The site on this target, an anti-sigma factor antagonist from Cytophagales, posed a mixed chemical problem. Its helices carried clusters of acidic side chains beside exposed hydrophobic ones, and a largely nonpolar loop lay alongside. A binder had to cover the greasy surface without leaving the nearby charges stripped of water and unpaired.

Target sequence: MVEISTKEEADYCLIEVNGEVDASSSIELDDAIKAALEKKLNLLIDLQKLDYISSAGLGVFISYLEEFKENERKMILFGLQPKVREVFEILGLQHIIKMVDTKSEGIDAV

Starting antibody Fv: VH: EVQLVESGGGLVQPGGSLRLSCAASGFTDRDVTIHWVRQSPGKGLEWVARIILHNGITRYADSVKGRFTISADTSKNTAYLQMNSLRAEDTAIYYCSRSEYGYFSELEYWGQGTLVTVSS VL: DIQMTQSPILLSASVGDRVTITCRASQDISILLAWYQQRTNGSPRLLIYSASNLQSGVPSRFSGSRSGTDFTLTISSLQPEDEADYYCQQGLVGPYTFGAGTKVEIK

Co-folded model of the target and the binder:
Amino acid sequence: MVEISTKEEADYCLIEVNGEVDASSSIELDDAIKAALEKKLNLLIDLQKLDYISSAGLGVFISYLEEFKENERKMILFGLQPKVREVFEILGLQHIIKMVDTKSEGIDAV
Amino acid sequence: EVQLVESGGGLVQPGGSLRLSCAASGFTDRDVTIHWVRQSPGKGLEWVARIILHNGITRYADSVKGRFTISADTSKNTAYLQMNSLRAEDTAIYYCSRSEYGYFSELEYWGQGTLVTVSS
Amino acid sequence: DIQMTQSPILLSASVGDRVTITCRASQDISILLAWYQQRTNGSPRLLIYSASNLQSGVPSRFSGSRSGTDFTLTISSLQPEDEADYYCQQGLVGPYTFGAGTKVEIK
Repeated sequence: MVEISTKEEADYCLIEVNGEVDASSSIELDDAIKAALEKKLNLLIDLQKLDYISSAGLGVFISYLEEFKENERKMILFGLQPKVREVFEILGLQHIIKMVDTKSEGIDAV
Repeated sequence: EVQLVESGGGLVQPGGSLRLSCAASGFTDRDVTIHWVRQSPGKGLEWVARIILHNGITRYADSVKGRFTISADTSKNTAYLQMNSLRAEDTAIYYCSRSEYGYFSELEYWGQGTLVTVSS
Repeated sequence: DIQMTQSPILLSASVGDRVTITCRASQDISILLAWYQQRTNGSPRLLIYSASNLQSGVPSRFSGSRSGTDFTLTISSLQPEDEADYYCQQGLVGPYTFGAGTKVEIK
């Protein structure tokens, strides 16, 4: 079960993810990211309350890397909990997805 | 059991058009990614295009960009490749393939292919 | 585009031999690499996904490994039915490029 909320700021869109992103709930994450991209805003994704992510959820982030780059916009993840961060790092995803520790770091990278 | 069947191949003159179809059977209502991959005589595999069914995001190889259009009709469990302005180098067997929804373009299911010949 | 350099182009081996095929990516692709087998007159078949995971129904003599941008497909004991062409493919970004292929022949 996942709860996703979206907040639009002046210079970026903020998506907050609470709970678990699995094969079924990854669709809700995809919808939120697509909406942000359509508004042509830079995107910050708050993962501080993300407890679990499946391969499908990881694939959502990866599938949007080119889309944001081609639209000259950034997609930046922040706040990964240690256990979830380990999943990203074991797979080497920190080298292809922009990830920072805090919201203020994310805003600075926008 | 997932099965993919391509159709619509044939002989066409340079500058012509063809529309390939990929009919799926055993398809569930799960979102998937549909790919087209081609193989020229004596050459290896070349990825052509894909569409992520859930979000409609498409990607094309540079060699076909602007000439080919991938699309899907989920109500008919069918994907399409509209090929315009065909060139001799487009001659190949065209495979339809499917990957799981999400990031990994690992092509789990493949059709048997349909031959496209572009020749005067 | 990400280039996938595959070697060797041709490999001739005897039944029972250990066979190794390599694929190098021109940039970091994480684990997003797949291996395919294509027998004569057949469609490609997925063998290995995410660099090292064995696809369901594929014999355990097949394995994959990664070291940085270098990827290896290993057949631990070659069988007659393994005579085929083998391809790697990166799955990070479009175009999702393939290696040029390796033909494995039985002596």

Nothing here was measured: all structures and binding effects were computational predictions. Residues were numbered sequentially along each chain, with binder positions marked VH or VL. A script chose the edits, and each mutant was built on and compared with the baseline, the best design up to that point.

## Mutant 1: VH 59 and 103

The edits were VH Arg59Tyr and VH Tyr103Arg. Arg59 had formed salt bridges with target Glu66, Glu67 and Glu70, while Tyr103 had rested on target Ser55 and Ala56. This variant was predicted to bind less tightly than the baseline and was dropped. Tyr59 still leaned on Glu66, and Arg103 found no lasting partner. Removing a positive charge from the acidic cluster was a plausible cause, although the edits were not separated.

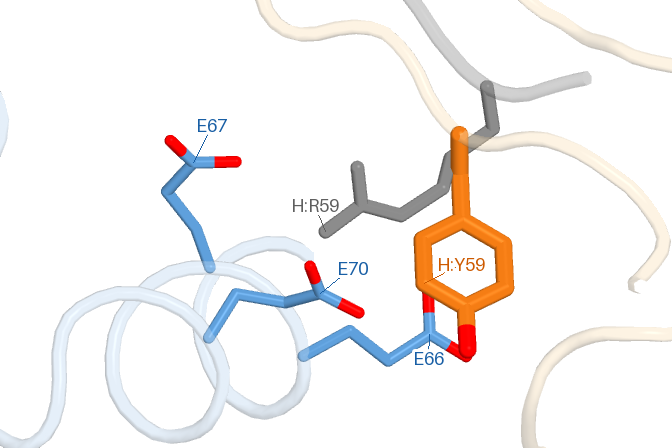
VH Arg59Tyr by target Glu66, Glu67 and Glu70, with the old side chain gray, the new one orange and target residues blue. The close-ups each come from a single predicted structure, whose polar contacts are dashed; only those that persist from model to model count as bonds in the text.

## Mutant 2: VL 31

VL Ile31Val shortened a side chain that lay against Leu91 in the target's loop. Computationally, the mutant bound favorably compared with the baseline and replaced it. Valine kept the same contact, so the contacts did not explain the gain; the smaller branched side chain may simply have fitted more easily.

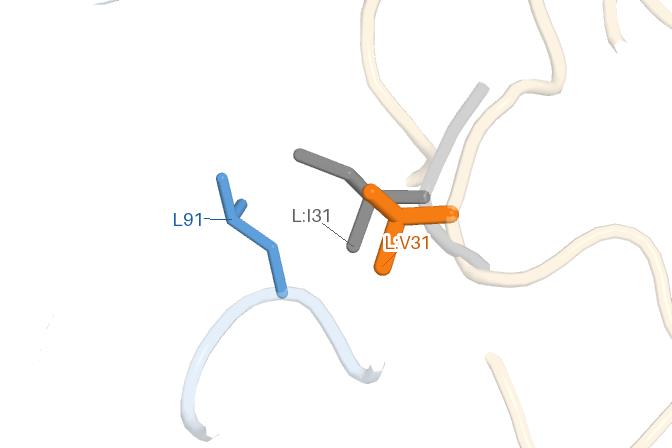
VL Ile31Val beside target Leu91.

## Mutant 3: VH 55

VH Asn55Ala removed an amide that hydrogen-bonded to target Asp30. The asparagine had also lain against target Lys34 and bonded to it through backbone. The predicted outcome was a large loss of binding, and the edit was discarded. No reliable bound arrangement emerged, leaving the new contacts unknown. A methyl group cannot hydrogen-bond, which suggested that the amide helped anchor this CDR-H2 position.

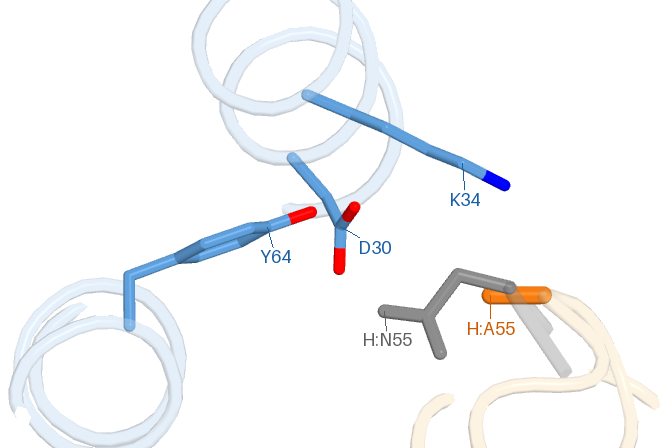
VH Asn55Ala laid onto the earlier design's pose, with target Asp30, Lys34 and Tyr64.

## Mutant 4: VH 59 and VL 92

VH Arg59Lys changed the residue facing the target's glutamate cluster, and VL Leu92Ile changed one touching target Ile96. After these edits, the binder was expected to hold on more loosely, so the baseline stood. Ile92 still met Ile96, but Lys59 paired only with Glu66. VH Asn55 also lost target Lys34, and VH Tyr101 no longer lay against target Asp30. Arginine's broad guanidinium may span the cluster better than lysine's amine, though Ile92 could have contributed to the loss.

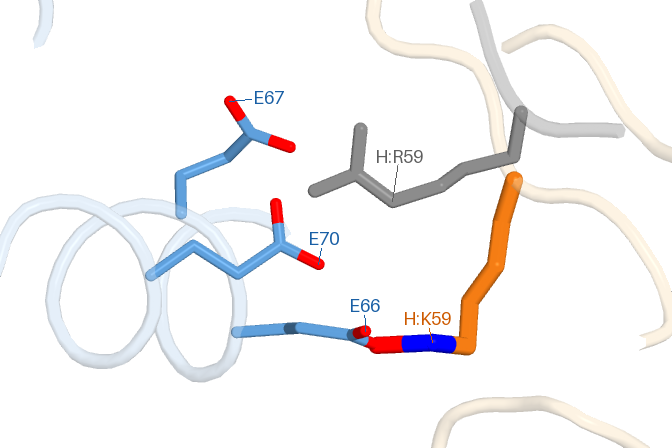
VH Arg59Lys near target Glu66, Glu67 and Glu70.

## Mutant 5: VL 30

VL Ser30Ala removed a hydroxyl that hydrogen-bonded to the backbone of target Leu91. In the predictions, this mutant looked like a large improvement, and it became the baseline. Ala30 settled against target Gly92, VL Val31 gained a backbone-to-backbone hydrogen bond with Leu91, and VL Asp28 reached target Ile96. Losing the hydroxyl apparently let CDR-L1 sit more snugly on the target's loop. The gain came even though VH Tyr101 lost its contacts with target Asp30 and Val60.

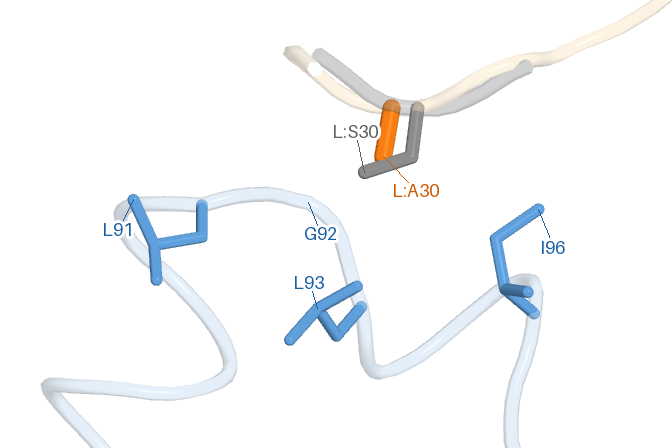
VL Ser30Ala with target Leu91, Gly92, Leu93 and Ile96.

## Mutant 6: VH 99 and VL 93

VH Ser99Gly was paired with VL Val93Phe. Ser99 had no persistent target contact, and Val93 had touched target Glu66. The variant was predicted to bind about as tightly as the baseline and was not kept. Gly99 stayed clear of the target, while the larger Phe93 reached Leu65 as well as Glu66. VH Tyr101 regained target Asp30, and VH Arg59 leaned on Glu66, but the added contacts brought no evident benefit.

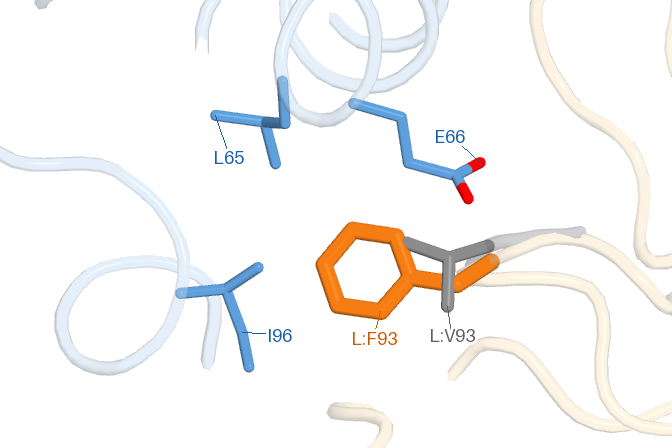
VL Val93Phe with target Leu65, Glu66 and Ile96.

## Mutant 7: VH 50, 57 and 103

This mutant combined VH Arg50Ile, Ile57Leu and Tyr103Asn. Arg50 had grazed target Ser63, Ile57 had rested on target Tyr64 and Glu67, and Tyr103 by now had no stable partner. In the model, it bound far less favorably than the baseline and was set aside. Ile50 made no steady contact, Leu57 kept the isoleucine's partners, and Asn103 only brushed target Ser55. VH Phe104 lost target Gly59, VH Asp31 lost target Ile27, and VL Val93 lost target Glu66. These scattered losses suggested shifted loops, but no single edit could be blamed.

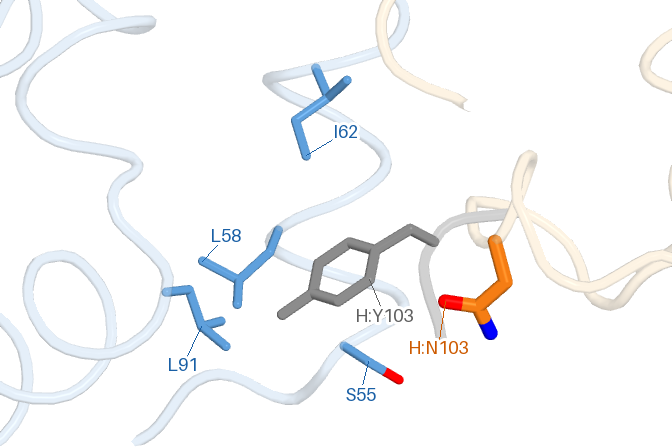
VH Tyr103Asn with target Ser55, Leu58, Ile62 and Leu91.

## Mutant 8: VH 29 and VL 93

VH Asp29Phe, at a position without regular target contact, accompanied VL Val93Phe, where valine touched target Glu66. The computed outcome was no real change in binding, and neither edit was retained. Phe29 found no partner, and Phe93 again covered target Leu65 and Glu66. The ring seemed to be tolerated at VL 93 without offering a clear advantage in this pairing.

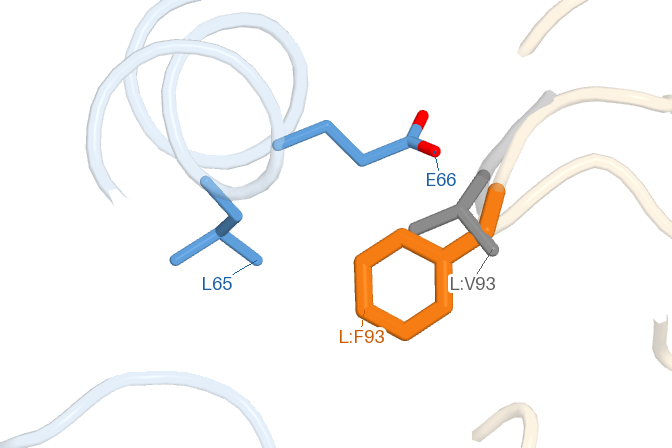
VL Val93Phe beside target Leu65 and Glu66.

## Mutant 9: VH 103

VH Tyr103Ile swapped an aromatic side chain, which had no lasting target contact in the baseline, for a branched aliphatic one. Afterwards, the modelled binder held on about as tightly as before, and tyrosine stayed. Isoleucine did not engage the target either, so the ring was probably contributing little at this stage.

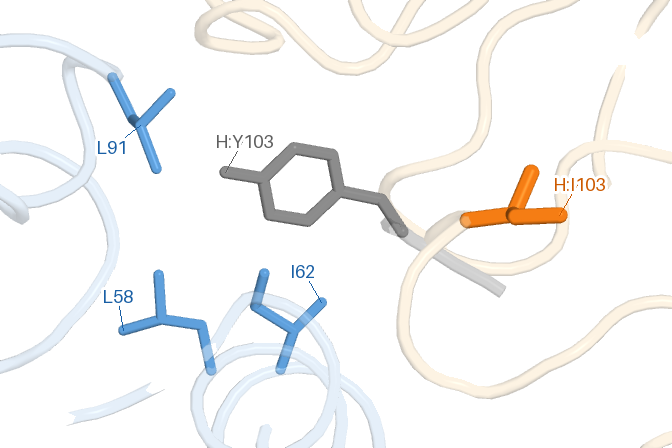
VH Tyr103Ile with target Leu58, Ile62 and Leu91.

## Mutant 10: VL 32

VL Leu32Glu put a carboxylate where leucine had leaned on target Ile62. The mutant looked like a large step backward in predicted binding and was dropped. Glu32 made no consistent contact, and VL Asp28 lost target Ile96. VH Tyr101 regained target Asp30 and Val60, evidently without compensating. The likely cost was a negative charge beside a hydrophobic patch on an already acidic target.

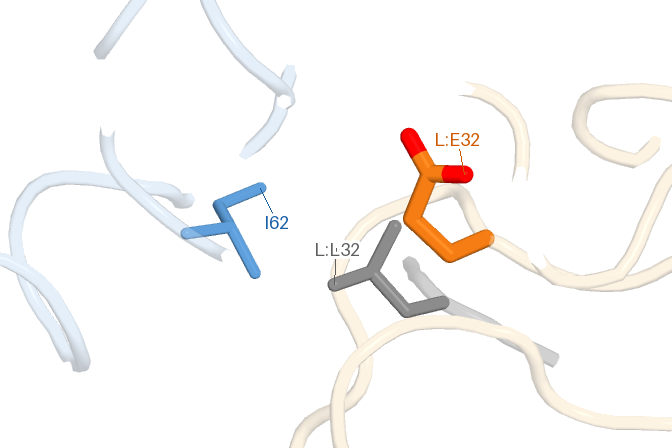
VL Leu32Glu near target Ile62.

## Mutant 11: VL 93 and 94

VL Val93Phe and Gly94Thr changed neighbors in CDR-L3. Val93 had touched target Glu66, while Gly94 had no steady contact in the baseline. This variant was predicted to bind more tightly, and both edits were carried forward. Phe93 covered target Leu65 and Glu66. Thr94 lay against Glu66 and hydrogen-bonded to it through both side chain and backbone, and VH Arg59 gained a bond to that glutamate's backbone. Since earlier Phe93 mutants had been neutral, threonine's hydroxyl was a likely contributor, though it may have needed the ring beside it.

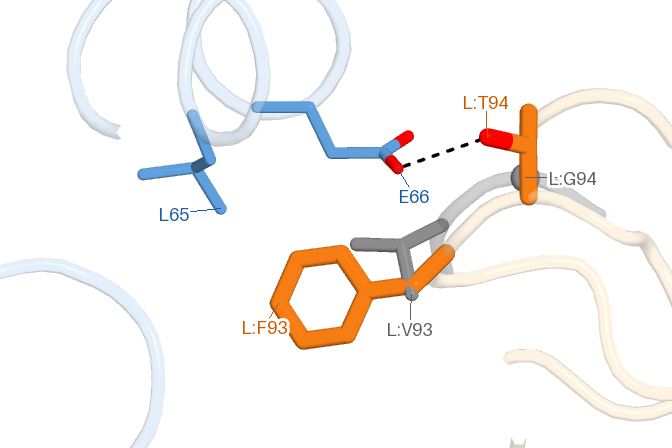
VL Val93Phe and Gly94Thr with target Leu65 and Glu66.

## Mutant 12: VH 102 and 105

The edits were VH Gly102Ala and Ser105Gln, both in CDR-H3. Gly102 had skimmed target Ser55 and Ala56, and Ser105 had no stable partner. Computationally, the mutant bound comparably to the baseline, which remained in place. Neither new side chain engaged the target, consistent with the flat result, and VH Arg59 lost its bond to the backbone of target Glu66.

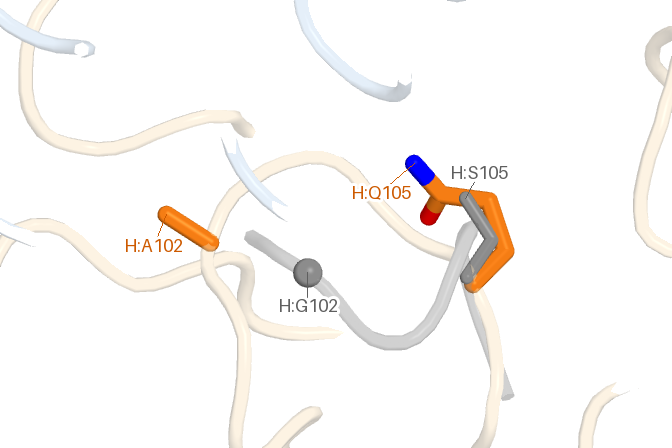
VH Gly102Ala and Ser105Gln, with the old binder laid onto the new pose and no target residue close enough to draw.

## Mutant 13: VH 102 and VL 92

VH Gly102Tyr and VL Leu92Phe introduced aromatic rings. Gly102 had lightly touched target Ser55 and Ala56, and Leu92 had rested on target Ile96. The predicted outcome was a large loss of binding, and both edits were discarded. Tyr102 hydrogen-bonded to target Asp30 and met Gly59 and Val60, while Phe92 added target Leu65. However, VH Phe104 lost target Leu58 and VL Asp28 lost Ile96. Either ring may have made its new contacts by pushing neighbors out of place.

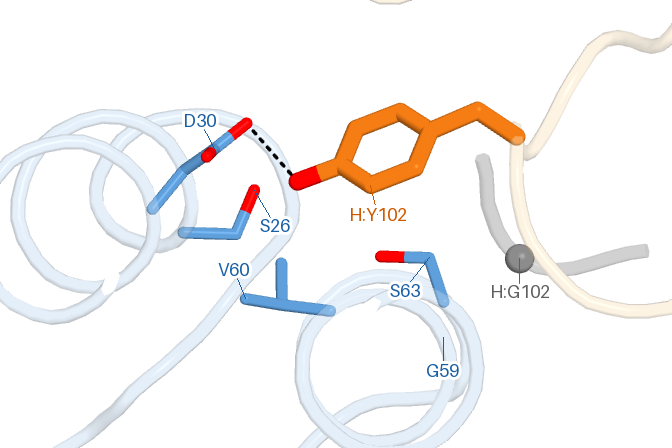
VH Gly102Tyr, with the old binder laid onto the new pose, near target Ser26, Asp30, Gly59, Val60 and Ser63.

## Mutant 14: VH 100, VH 102 and VL 32

VH Glu100Thr and Gly102Ala came with VL Leu32Val. Glu100 had no lasting contact, Gly102 had grazed target Ser55 and Ala56, and Leu32 had touched target Ile62. After these edits, the binder was expected to hold on more tightly, and it became the baseline. Ala102 nestled against Ser55 and Ala56, while Thr100 and Val32 made no steady contact. VL Leu92 picked up Ile62, VL Ala30 reached target Leu93, and VH Tyr101 reached target Gly59.

Closer packing or the removal of a negative charge may have helped, but no edit was isolated, and Ala102 had brought no gain in mutant 12. Because Val32 also gave up Ile62, the earlier Glu32 penalty probably reflected charge more than lost contact.

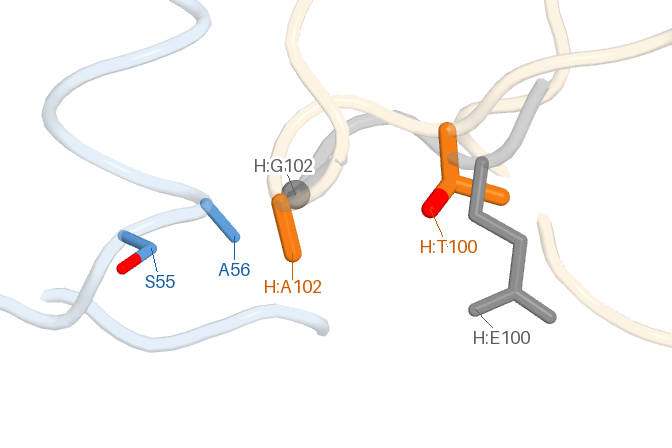
VH Gly102Ala and Glu100Thr with target Ser55 and Ala56.

## Mutant 15: VH 30, VL 92 and VL 93

This mutant carried VH Arg30Asn, VL Leu92Asp and VL Phe93Leu. On the target, Arg30 had touched Ile27, Leu92 had covered Ile62 and Ile96, and Phe93 had covered Leu65 and Glu66. By prediction it looked like a major step backward, and it was not kept. The complex could not be modelled with confidence, so the explanation stayed tentative. Placing aspartate against isoleucines was the likeliest chemical mismatch, although the other edits could have mattered.

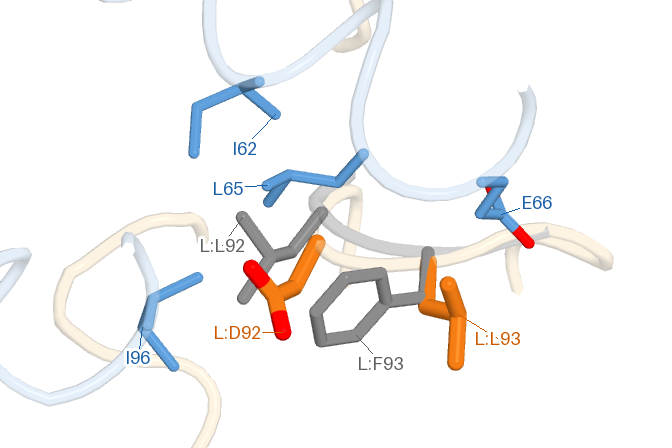
VL Phe93Leu and Leu92Asp laid onto the earlier design's pose, with target Ile62, Leu65, Glu66 and Ile96.

## Mutant 16: VH 102

VH Ala102Phe enlarged the side chain resting on target Ser55 and Ala56. The variant was predicted to bind far less tightly, and alanine stayed. Phe102 touched the same residues, but VH Tyr101 no longer lay against target Asp30, and VL Ala30 lost target Leu93. As the Tyr102 mutant had hinted, an aromatic ring here probably propped the surfaces apart.

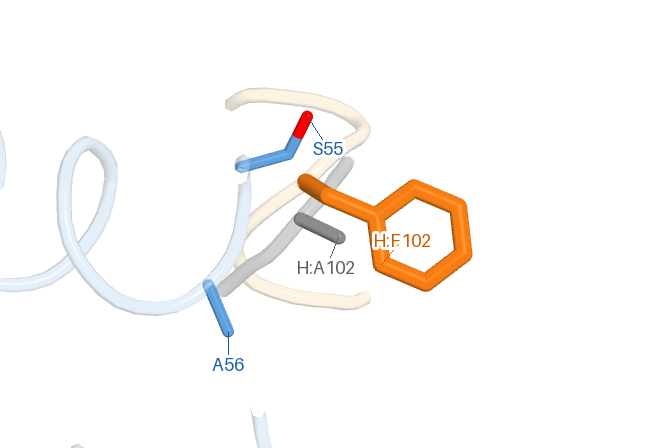
VH Ala102Phe beside target Ser55 and Ala56.

## What the target favored

Mutant 14 was the best design overall, with far better predicted binding than the start. It carried VH Glu100Thr and Gly102Ala, together with VL Ser30Ala, Ile31Val, Leu32Val, Val93Phe and Gly94Thr.

Final sequence: VH: EVQLVESGGGLVQPGGSLRLSCAASGFTDRDVTIHWVRQSPGKGLEWVARIILHNGITRYADSVKGRFTISADTSKNTAYLQMNSLRAEDTAIYYCSRSTYAYFSELEYWGQGTLVTVSS VL: DIQMTQSPILLSASVGDRVTITCRASQDIAVVLAWYQQRTNGSPRLLIYSASNLQSGVPSRFSGSRSGTDFTLTISSLQPEDEADYYCQQGLFTPYTFGAGTKVEIK

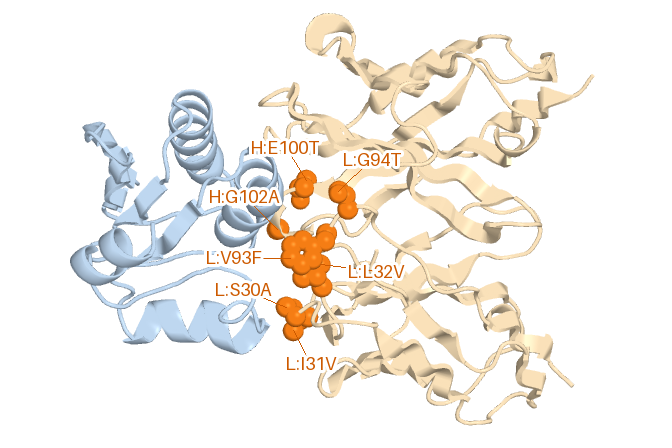
The final complex, with the target pale blue, the binder pale orange and side chains that differ from the start as orange spheres.

On the target's polar surface, the predictions favored hydrogen-bonding and positive side chains. VH Asn55 bonded to target Asp30 and Tyr64, VH Tyr101 to Asp30, and VH His54 to target Asp31. VH Arg59 paired with target Glu67 and Glu70, while VL Thr94, beside Phe93, bonded to target Glu66.

Where the surfaces came close, the predictions favored small nonpolar residues: VL Ala30 and Val31 against the target's Leu91 to Leu93 loop, and VH Ala102 against target Ser55 and Ala56. Larger hydrophobic residues covered the rest, with VL Leu92 on target Ile62 and Ile96, and VH Phe104 on target Leu58, Gly59, Ile62 and Leu93.

The clearest predicted penalties came from removing the VH Asn55 amide, placing an acid at VL 32 and putting an aromatic ring at VH 102. Combined edits also argued, less firmly, against replacing VH Arg59 or putting a charge at VL 92.